Designing a nanobody against a ferric uptake regulator

The target was a Fur family ferric uptake regulator from Thermoproteaceae.

Target sequence: MSEDLANLLRSRGLKVTPQRIAILKLLSSGGHYTIEHVHDKLRDIEPGISISTVYNTLSTLTRLGVLRSFEANGKTWYEIAKHPHLNVICENTGQIIDIDVDLTWIMDELMRRGIKVKDLNIIVNGDCSKMEGK

Starting nanobody, numbered sequentially along the chain: QVQLVESGGGLVRPGGSLRLSCAASGSIISGSDVGWYRQAPGKQRELVARIDFVGKISYADSVKGRFTISRDNAKNAVYLQMNSLKPEDTAVYYCNALKFGGYIYNYWGQGTQVTVSS

The predicted pose of the binder on its target:
Amino acid sequence: MSEDLANLLRSRGLKVTPQRIAILKLLSSGGHYTIEHVHDKLRDIEPGISISTVYNTLSTLTRLGVLRSFEANGKTWYEIAKHPHLNVICENTGQIIDIDVDLTWIMDELMRRGIKVKDLNIIVNGDCSKMEGK
Amino acid sequence: QVQLVESGGGLVRPGGSLRLSCAASGSIISGSDVGWYRQAPGKQRELVARIDFVGKISYADSVKGRFTISRDNAKNAVYLQMNSLKPEDTAVYYCNALKFGGYIYNYWGQGTQVTVSS
């Protein structure tokens, strides 16, 4: 896990710092975080860290494709970038759930059409009241 | 442009083993999602195994406990160790890499045939 995170940062031309590793560790277990969530967690490691420093760090990681962001429920959420998947906004609970389906055919179709894909975000708004826990 | 080249396919009896290799022509295995897909005649291509770019591994239910995916960043390669092979595993196996960090690039290899037959 941690050596993979360091290699990820290096592959994007980024210095390995405790702050960046901490953000990646937090997000790599899954889930979706606002800047405030990340700021609160990073204060456990660096008590004086400013929210502007957290914002700049998240923005840098997002620009370089390590993280992805999306807008939901009036907030900006951050997650580890990964293969195309669905982010389901559960209107009944306020939860944001990742659903992994194989979407490589979408990438293949876009490439066939000559589209260089910079970002692919799939947001689903739905009612999750009949979901079983998985 | 990156090229992915599979090797290690062949004919094997049920219960046997094969090790597939995927060599990349560019330095892309580190920091990418990499995986193996397979396609049997008349079937849709399906995911077999994947390592995401942070190191999380996933397997199709049908191969769990029998197949092991790994990568070697220094050799720029991905491997699939296939044990306890069954006739149902017969397919063309494709290497896939999904690179992030700027534009998203989806690379496929040419495929290698695996045939499991008595």

All structures and changes in binding were predicted by computation, and none was checked by experiment.

The first design made the nanobody swaps D33Q, R50N, Y103D and N106R, and it ranked worse than the start. The original D33 and R50 had contacted target H83, Y103 had lain against target K116, V117 and K118, and N106 had hydrogen-bonded to target D108. The variant could not be placed reliably on the target, so no single swap could be blamed. The start remained the incumbent, the best design so far.

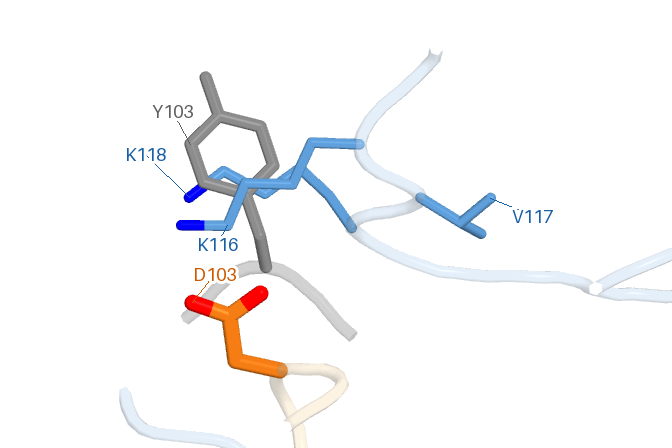
Y103D is shown near target K116, V117 and K118, with the old side chain gray, the new one orange and target residues blue. The close-ups each come from a single predicted structure, whose polar contacts are dashed; the text follows the consensus of the predictions, so the two can differ.

The swap G55R in CDR2 gave a far better predicted binder and became the incumbent. Glycine had only grazed target D4, whereas arginine formed a salt bridge with this helix residue, replacing one from binder R71. Elsewhere, binder D33 settled against target K82 and H83, and binder Y37 gained a hydrogen bond to target T104. Giving the acidic D4 a partner within CDR2 probably helped seat the nanobody.

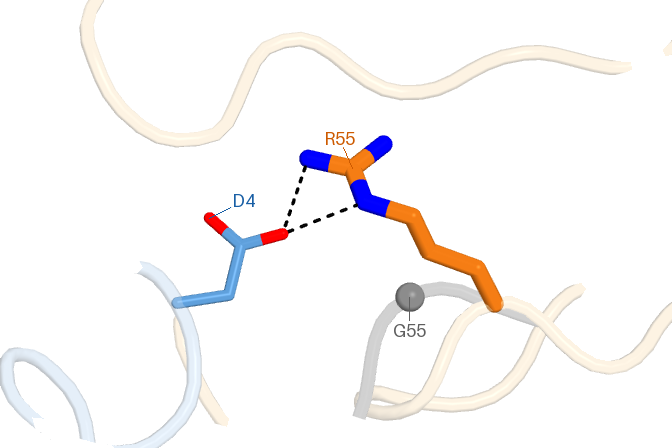
G55R is shown with target D4.

With F53V in CDR2 and G101Q in CDR3, the modelled interaction got weaker. Phenylalanine had covered target L8, I80 and A81, but valine reached only L8. Position 101 made only glancing contact before and after. Valine may have been too small for this hydrophobic patch, although neither swap was tested alone.

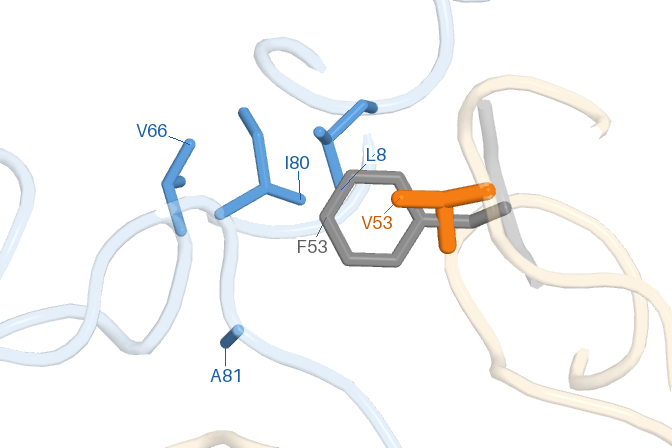
F53V is shown among target L8, V66, I80 and A81.

The next design combined S32N, F53I, R55N and F100Y. It ranked better, and all four swaps were carried forward. Isoleucine kept the hydrophobic contacts of F53 and added target V66. In CDR3, Y100 still rested on target G65, A81 and K82, and it exchanged a backbone hydrogen bond to target R12 for bonds to the backbone of K82 and H83, plausibly through its hydroxyl. Binder N55 held target D4 by a hydrogen bond in place of the salt bridge, while N32 only brushed target R12. The credit belonged to the set as a whole.

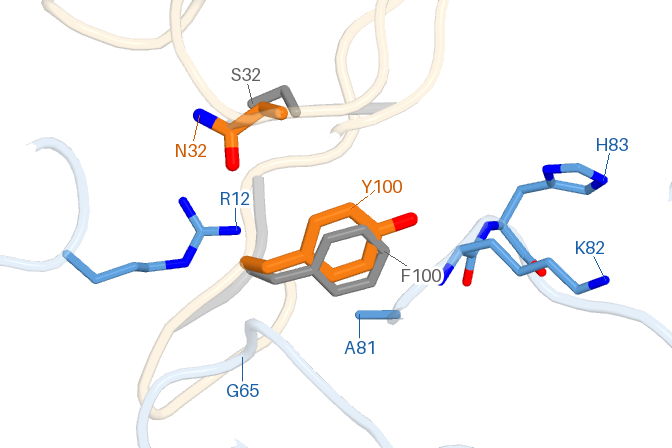
F100Y and S32N are shown with target R12, G65, A81, K82 and H83.

The predicted effect of G101H with Y105W, both in CDR3, was negative. Tryptophan turned a faint contact with target K116 into a firmer one, but histidine lost the glycine's light touch on target R63, L64 and G65. These small changes did not clearly explain the result, though the loop may have needed glycine's flexibility.

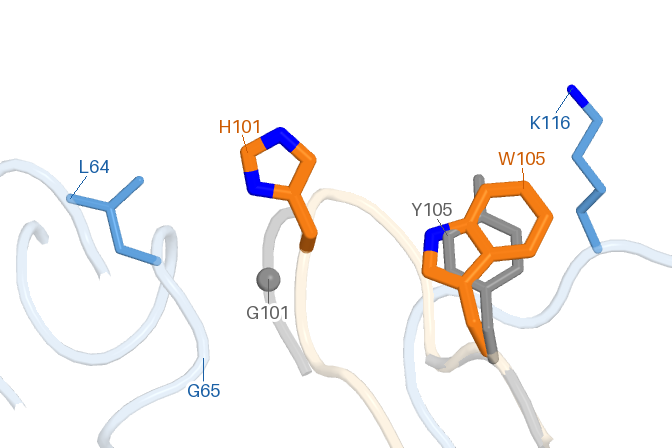
G101H and Y105W are shown with target L64, G65 and K116.

A design carrying G31S, N32D, R50S and I104P ranked far worse. Binder I104 had nestled against target M107 and K118 and paired its backbone with that of V117, and proline kept none of this. Proline has no amide hydrogen and restricts the backbone, so it probably suited such pairing poorly. The serines also gave up the hydrogen bonds from G31 to target R12 and from R50 to target H83. A new salt bridge from D32 to target R12 did not compensate.

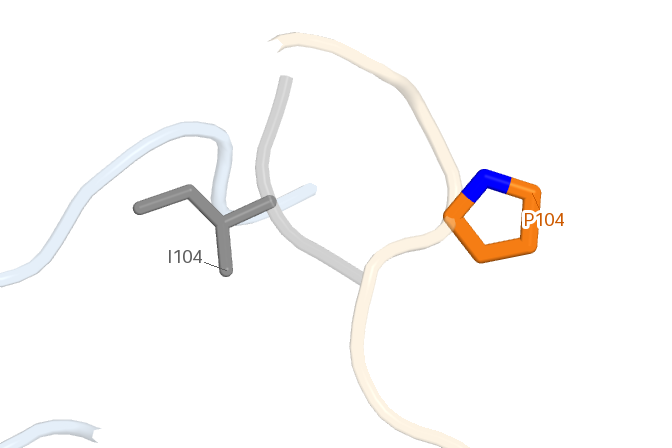
I104P is shown with the old binder laid onto the new pose and no target residue close enough to draw.

On its own, G31P in CDR1 was predicted to be damaging. Proline retained the backbone hydrogen bond to target R12 and added contact with L8 and S11 on the same helix. Further away, binder R50 lost its hydrogen bond to target H83. The local contacts did not account for the decline, which might have reflected that distant loss or a stiffer loop.

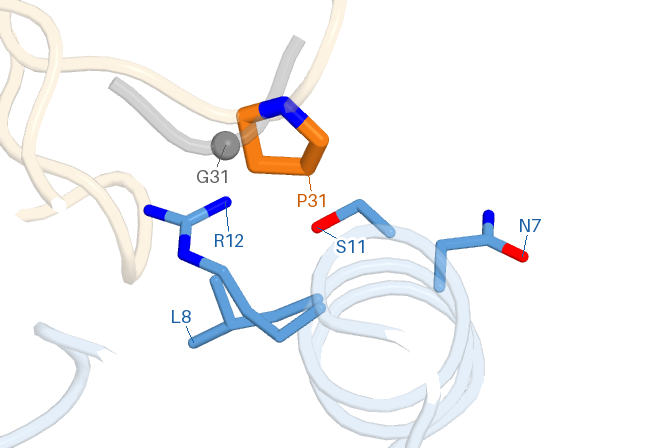
G31P is shown beside target N7, L8, S11 and R12.

The paired swaps Y100N and G101N produced a poorer predicted binder. N100 kept contact with target G65 and recovered the backbone bond to R12, but it lost the tyrosine's hold on target A81, K82 and H83. N101, like glycine, only skimmed the surface. Asparagine was probably too short to stand in for the aromatic ring.

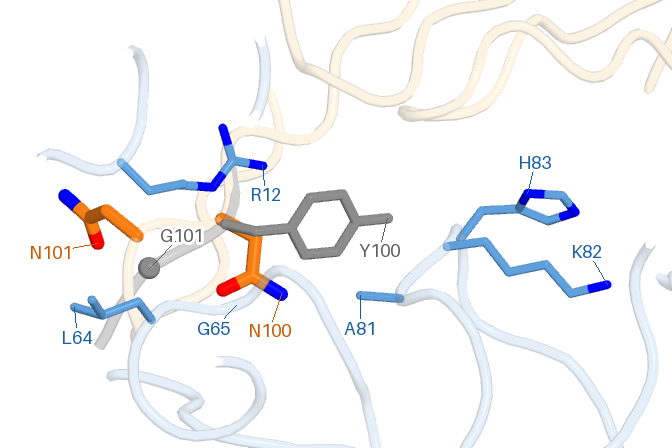
Y100N and G101N are shown with target R12, L64, G65, A81, K82 and H83.

After the single swap I53W, the modelled interaction got much weaker. Tryptophan still touched target L8, V66 and I80, reached R12 and L24 as well, and hydrogen-bonded to the backbone of A81. Meanwhile, binder Y100 left target G65 and met R12. The bulky ring may have crowded the patch and disturbed its neighbours. A longer list of contacts did not mean a better fit.

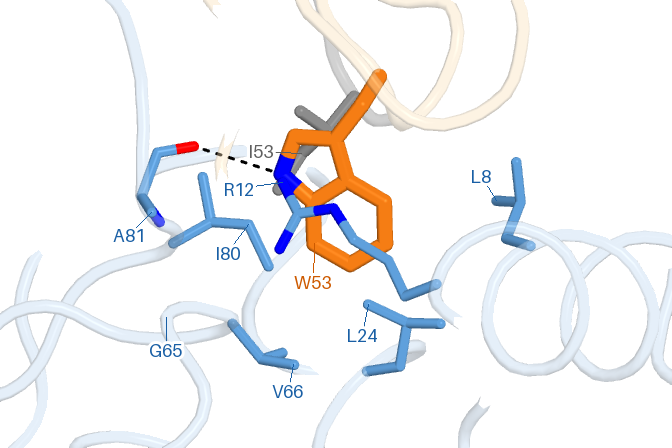
I53W is shown among target L8, R12, L24, V66, I80 and A81.

Next came L98A in CDR3, which ranked worse. Leucine had leaned on target H83, while alanine made no lasting contact. Binder N106 also lost its contacts with target M107 and D108, suggesting that the leucine helped support the other end of CDR3.

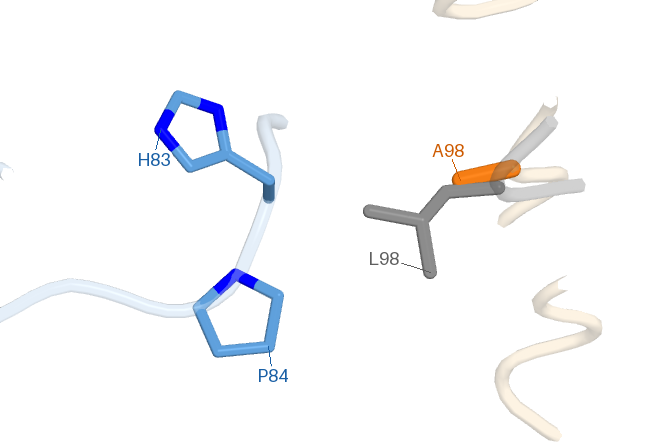
L98A is shown with target H83 and P84.

Together, R50N, G101P, Y103R and Y105L had a strongly negative predicted effect. In the incumbent, R50 had bonded to target H83 and Y103 had lain along target K116 to K118, while G101 and Y105 had hardly met the target. No dependable pose emerged, so the new contacts were unknown. Placing arginine near the target's lysines was one possible cost among several.

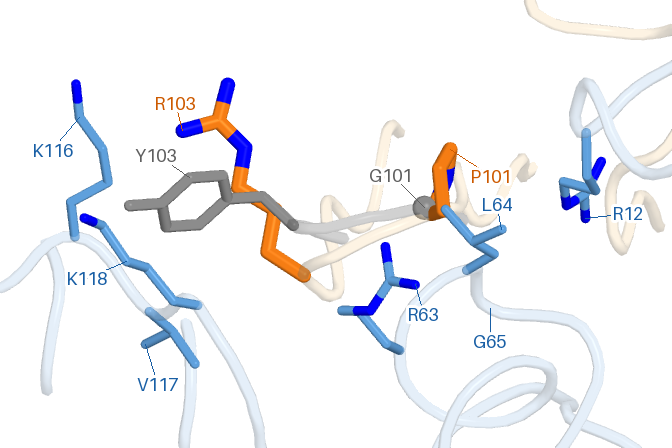
Y103R and G101P are shown with target R12, R63 to G65 and K116 to K118.

The design with D33N in CDR1 and N106L in CDR3 was predicted to be advantageous and became the incumbent. D33 had hydrogen-bonded to the backbone of target H83, whereas N33 bonded to that of A81 and lay against K82 and H83. Leucine traded the contact with target M107 and the hydrogen bond to D108 for contacts with T104 and M111, which offered nonpolar surface on the same helix. Framework residue Y37 gained hydrogen bonds to target D102 and T104, although binder R50, L98 and Y100 each lost an interaction with H83. Either swap, or both, could have driven the gain.

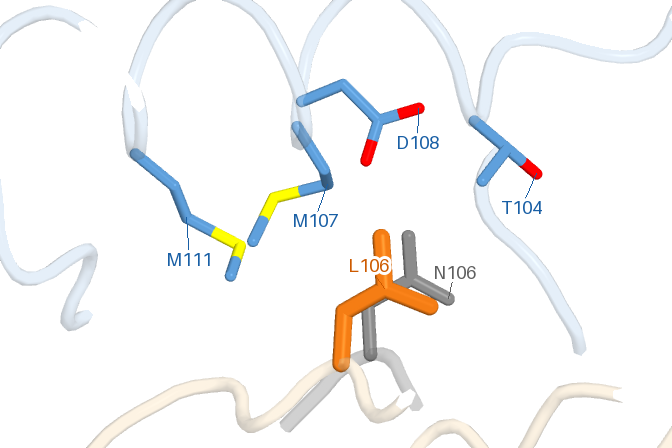
N106L is shown with target T104, M107, D108 and M111.

Combining V34P, R50K, I53E and Y100H made a far poorer predicted binder. K50 formed a salt bridge with target D100, and E53 formed one with target R12. However, E53 lost target A81, H100 lacked the tyrosine's bond to the backbone of target K82, and binder N33 and Y37 lost their hydrogen bonds. Position 34 stayed at the margin of the interface. A charge on the hydrophobic patch may have cost more than the salt bridges returned, but the swaps were not separated.

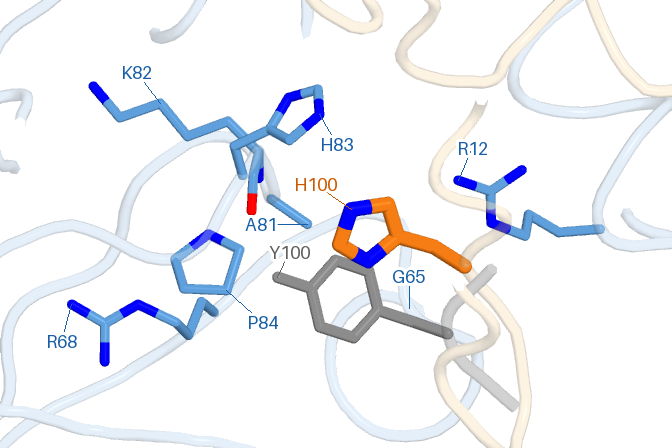
Y100H is shown with target R12, G65, R68 and A81 to P84.

With I51T and Y100D, the design ranked worse. Aspartate made a salt bridge with R68 on a target strand and touched G65, but it abandoned the tyrosine's contacts with target A81 and K82. In CDR2, T51 lost only a faint contact with target H83. Losing the ring seemed the likelier cause, and binder Y37 again lost its hydrogen bonds.

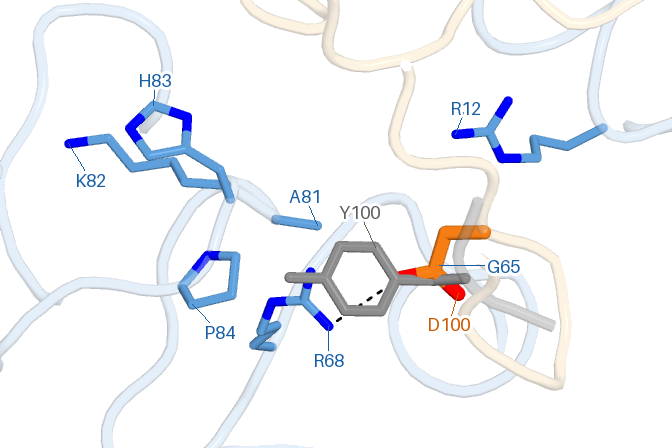
Y100D is shown with target R12, G65, R68 and A81 to P84.

The swaps K56S and L106Q were predicted to be tolerated, ranking about the same, and the incumbent stayed. In CDR2, serine lost the lysine's hydrogen bonds to the backbone of target S28 and S29. Glutamine gave up target M111 but lay against T104 and M107, bonding to D108 and the T104 backbone. Either the lost contacts mattered little or the gains offset them.

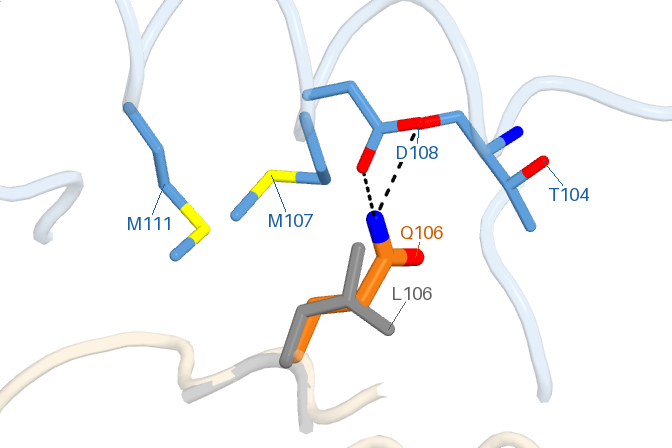
L106Q is shown with target T104, M107, D108 and M111.

The best design overall was the incumbent established by D33N and N106L. It ranked far better than the start, from which it differed by S32N, D33N, F53I, G55N, F100Y and N106L, and its interface was predicted with confidence.

Final nanobody: QVQLVESGGGLVRPGGSLRLSCAASGSIISGNNVGWYRQAPGKQRELVARIDIVNKISYADSVKGRFTISRDNAKNAVYLQMNSLKPEDTAVYYCNALKYGGYIYLYWGQGTQVTVSS

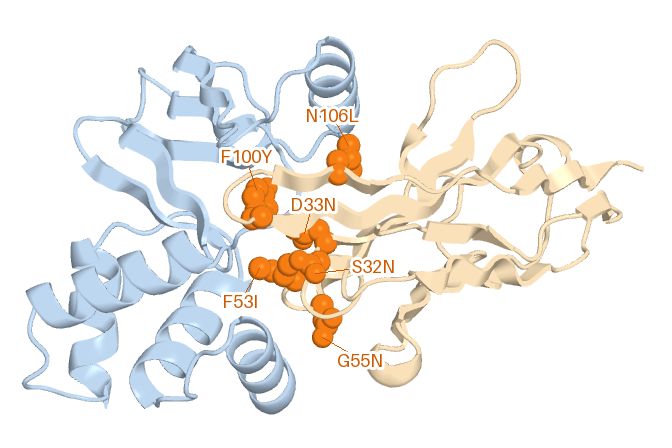
The whole final complex is shown with the target pale blue, the binder pale orange and the side chains that differ from the start as orange spheres.

The predictions favored a side chain at binder position 55 that could pair with target D4. Arginine gave the only gain traced to a single swap, and asparagine served within a later improved set. At position 53 they favored a medium-sized hydrophobic residue, isoleucine, for the patch around target L8 and A81. At position 100 they favored tyrosine, with its ring against target A81 and K82 and a hydrogen bond to the backbone there. Binder N33 beside that loop and L106 on the helix bearing target T104 were favored as a pair, although glutamine at 106 was tolerated alongside K56S.

The predictions also favored keeping binder L98 near target H83 and P84. The best design retained Y37 against target D102 and T104, R50 against H83, and Y103 and I104 along the target loop around V117, though none of these was tested alone. The clearest swaps to avoid were tryptophan at 53, proline at 31 and alanine at 98. Every design that replaced binder R50 or G101 also ranked worse, always with other swaps present, and new salt bridges did not rescue designs that gave up I53, Y100 or I104.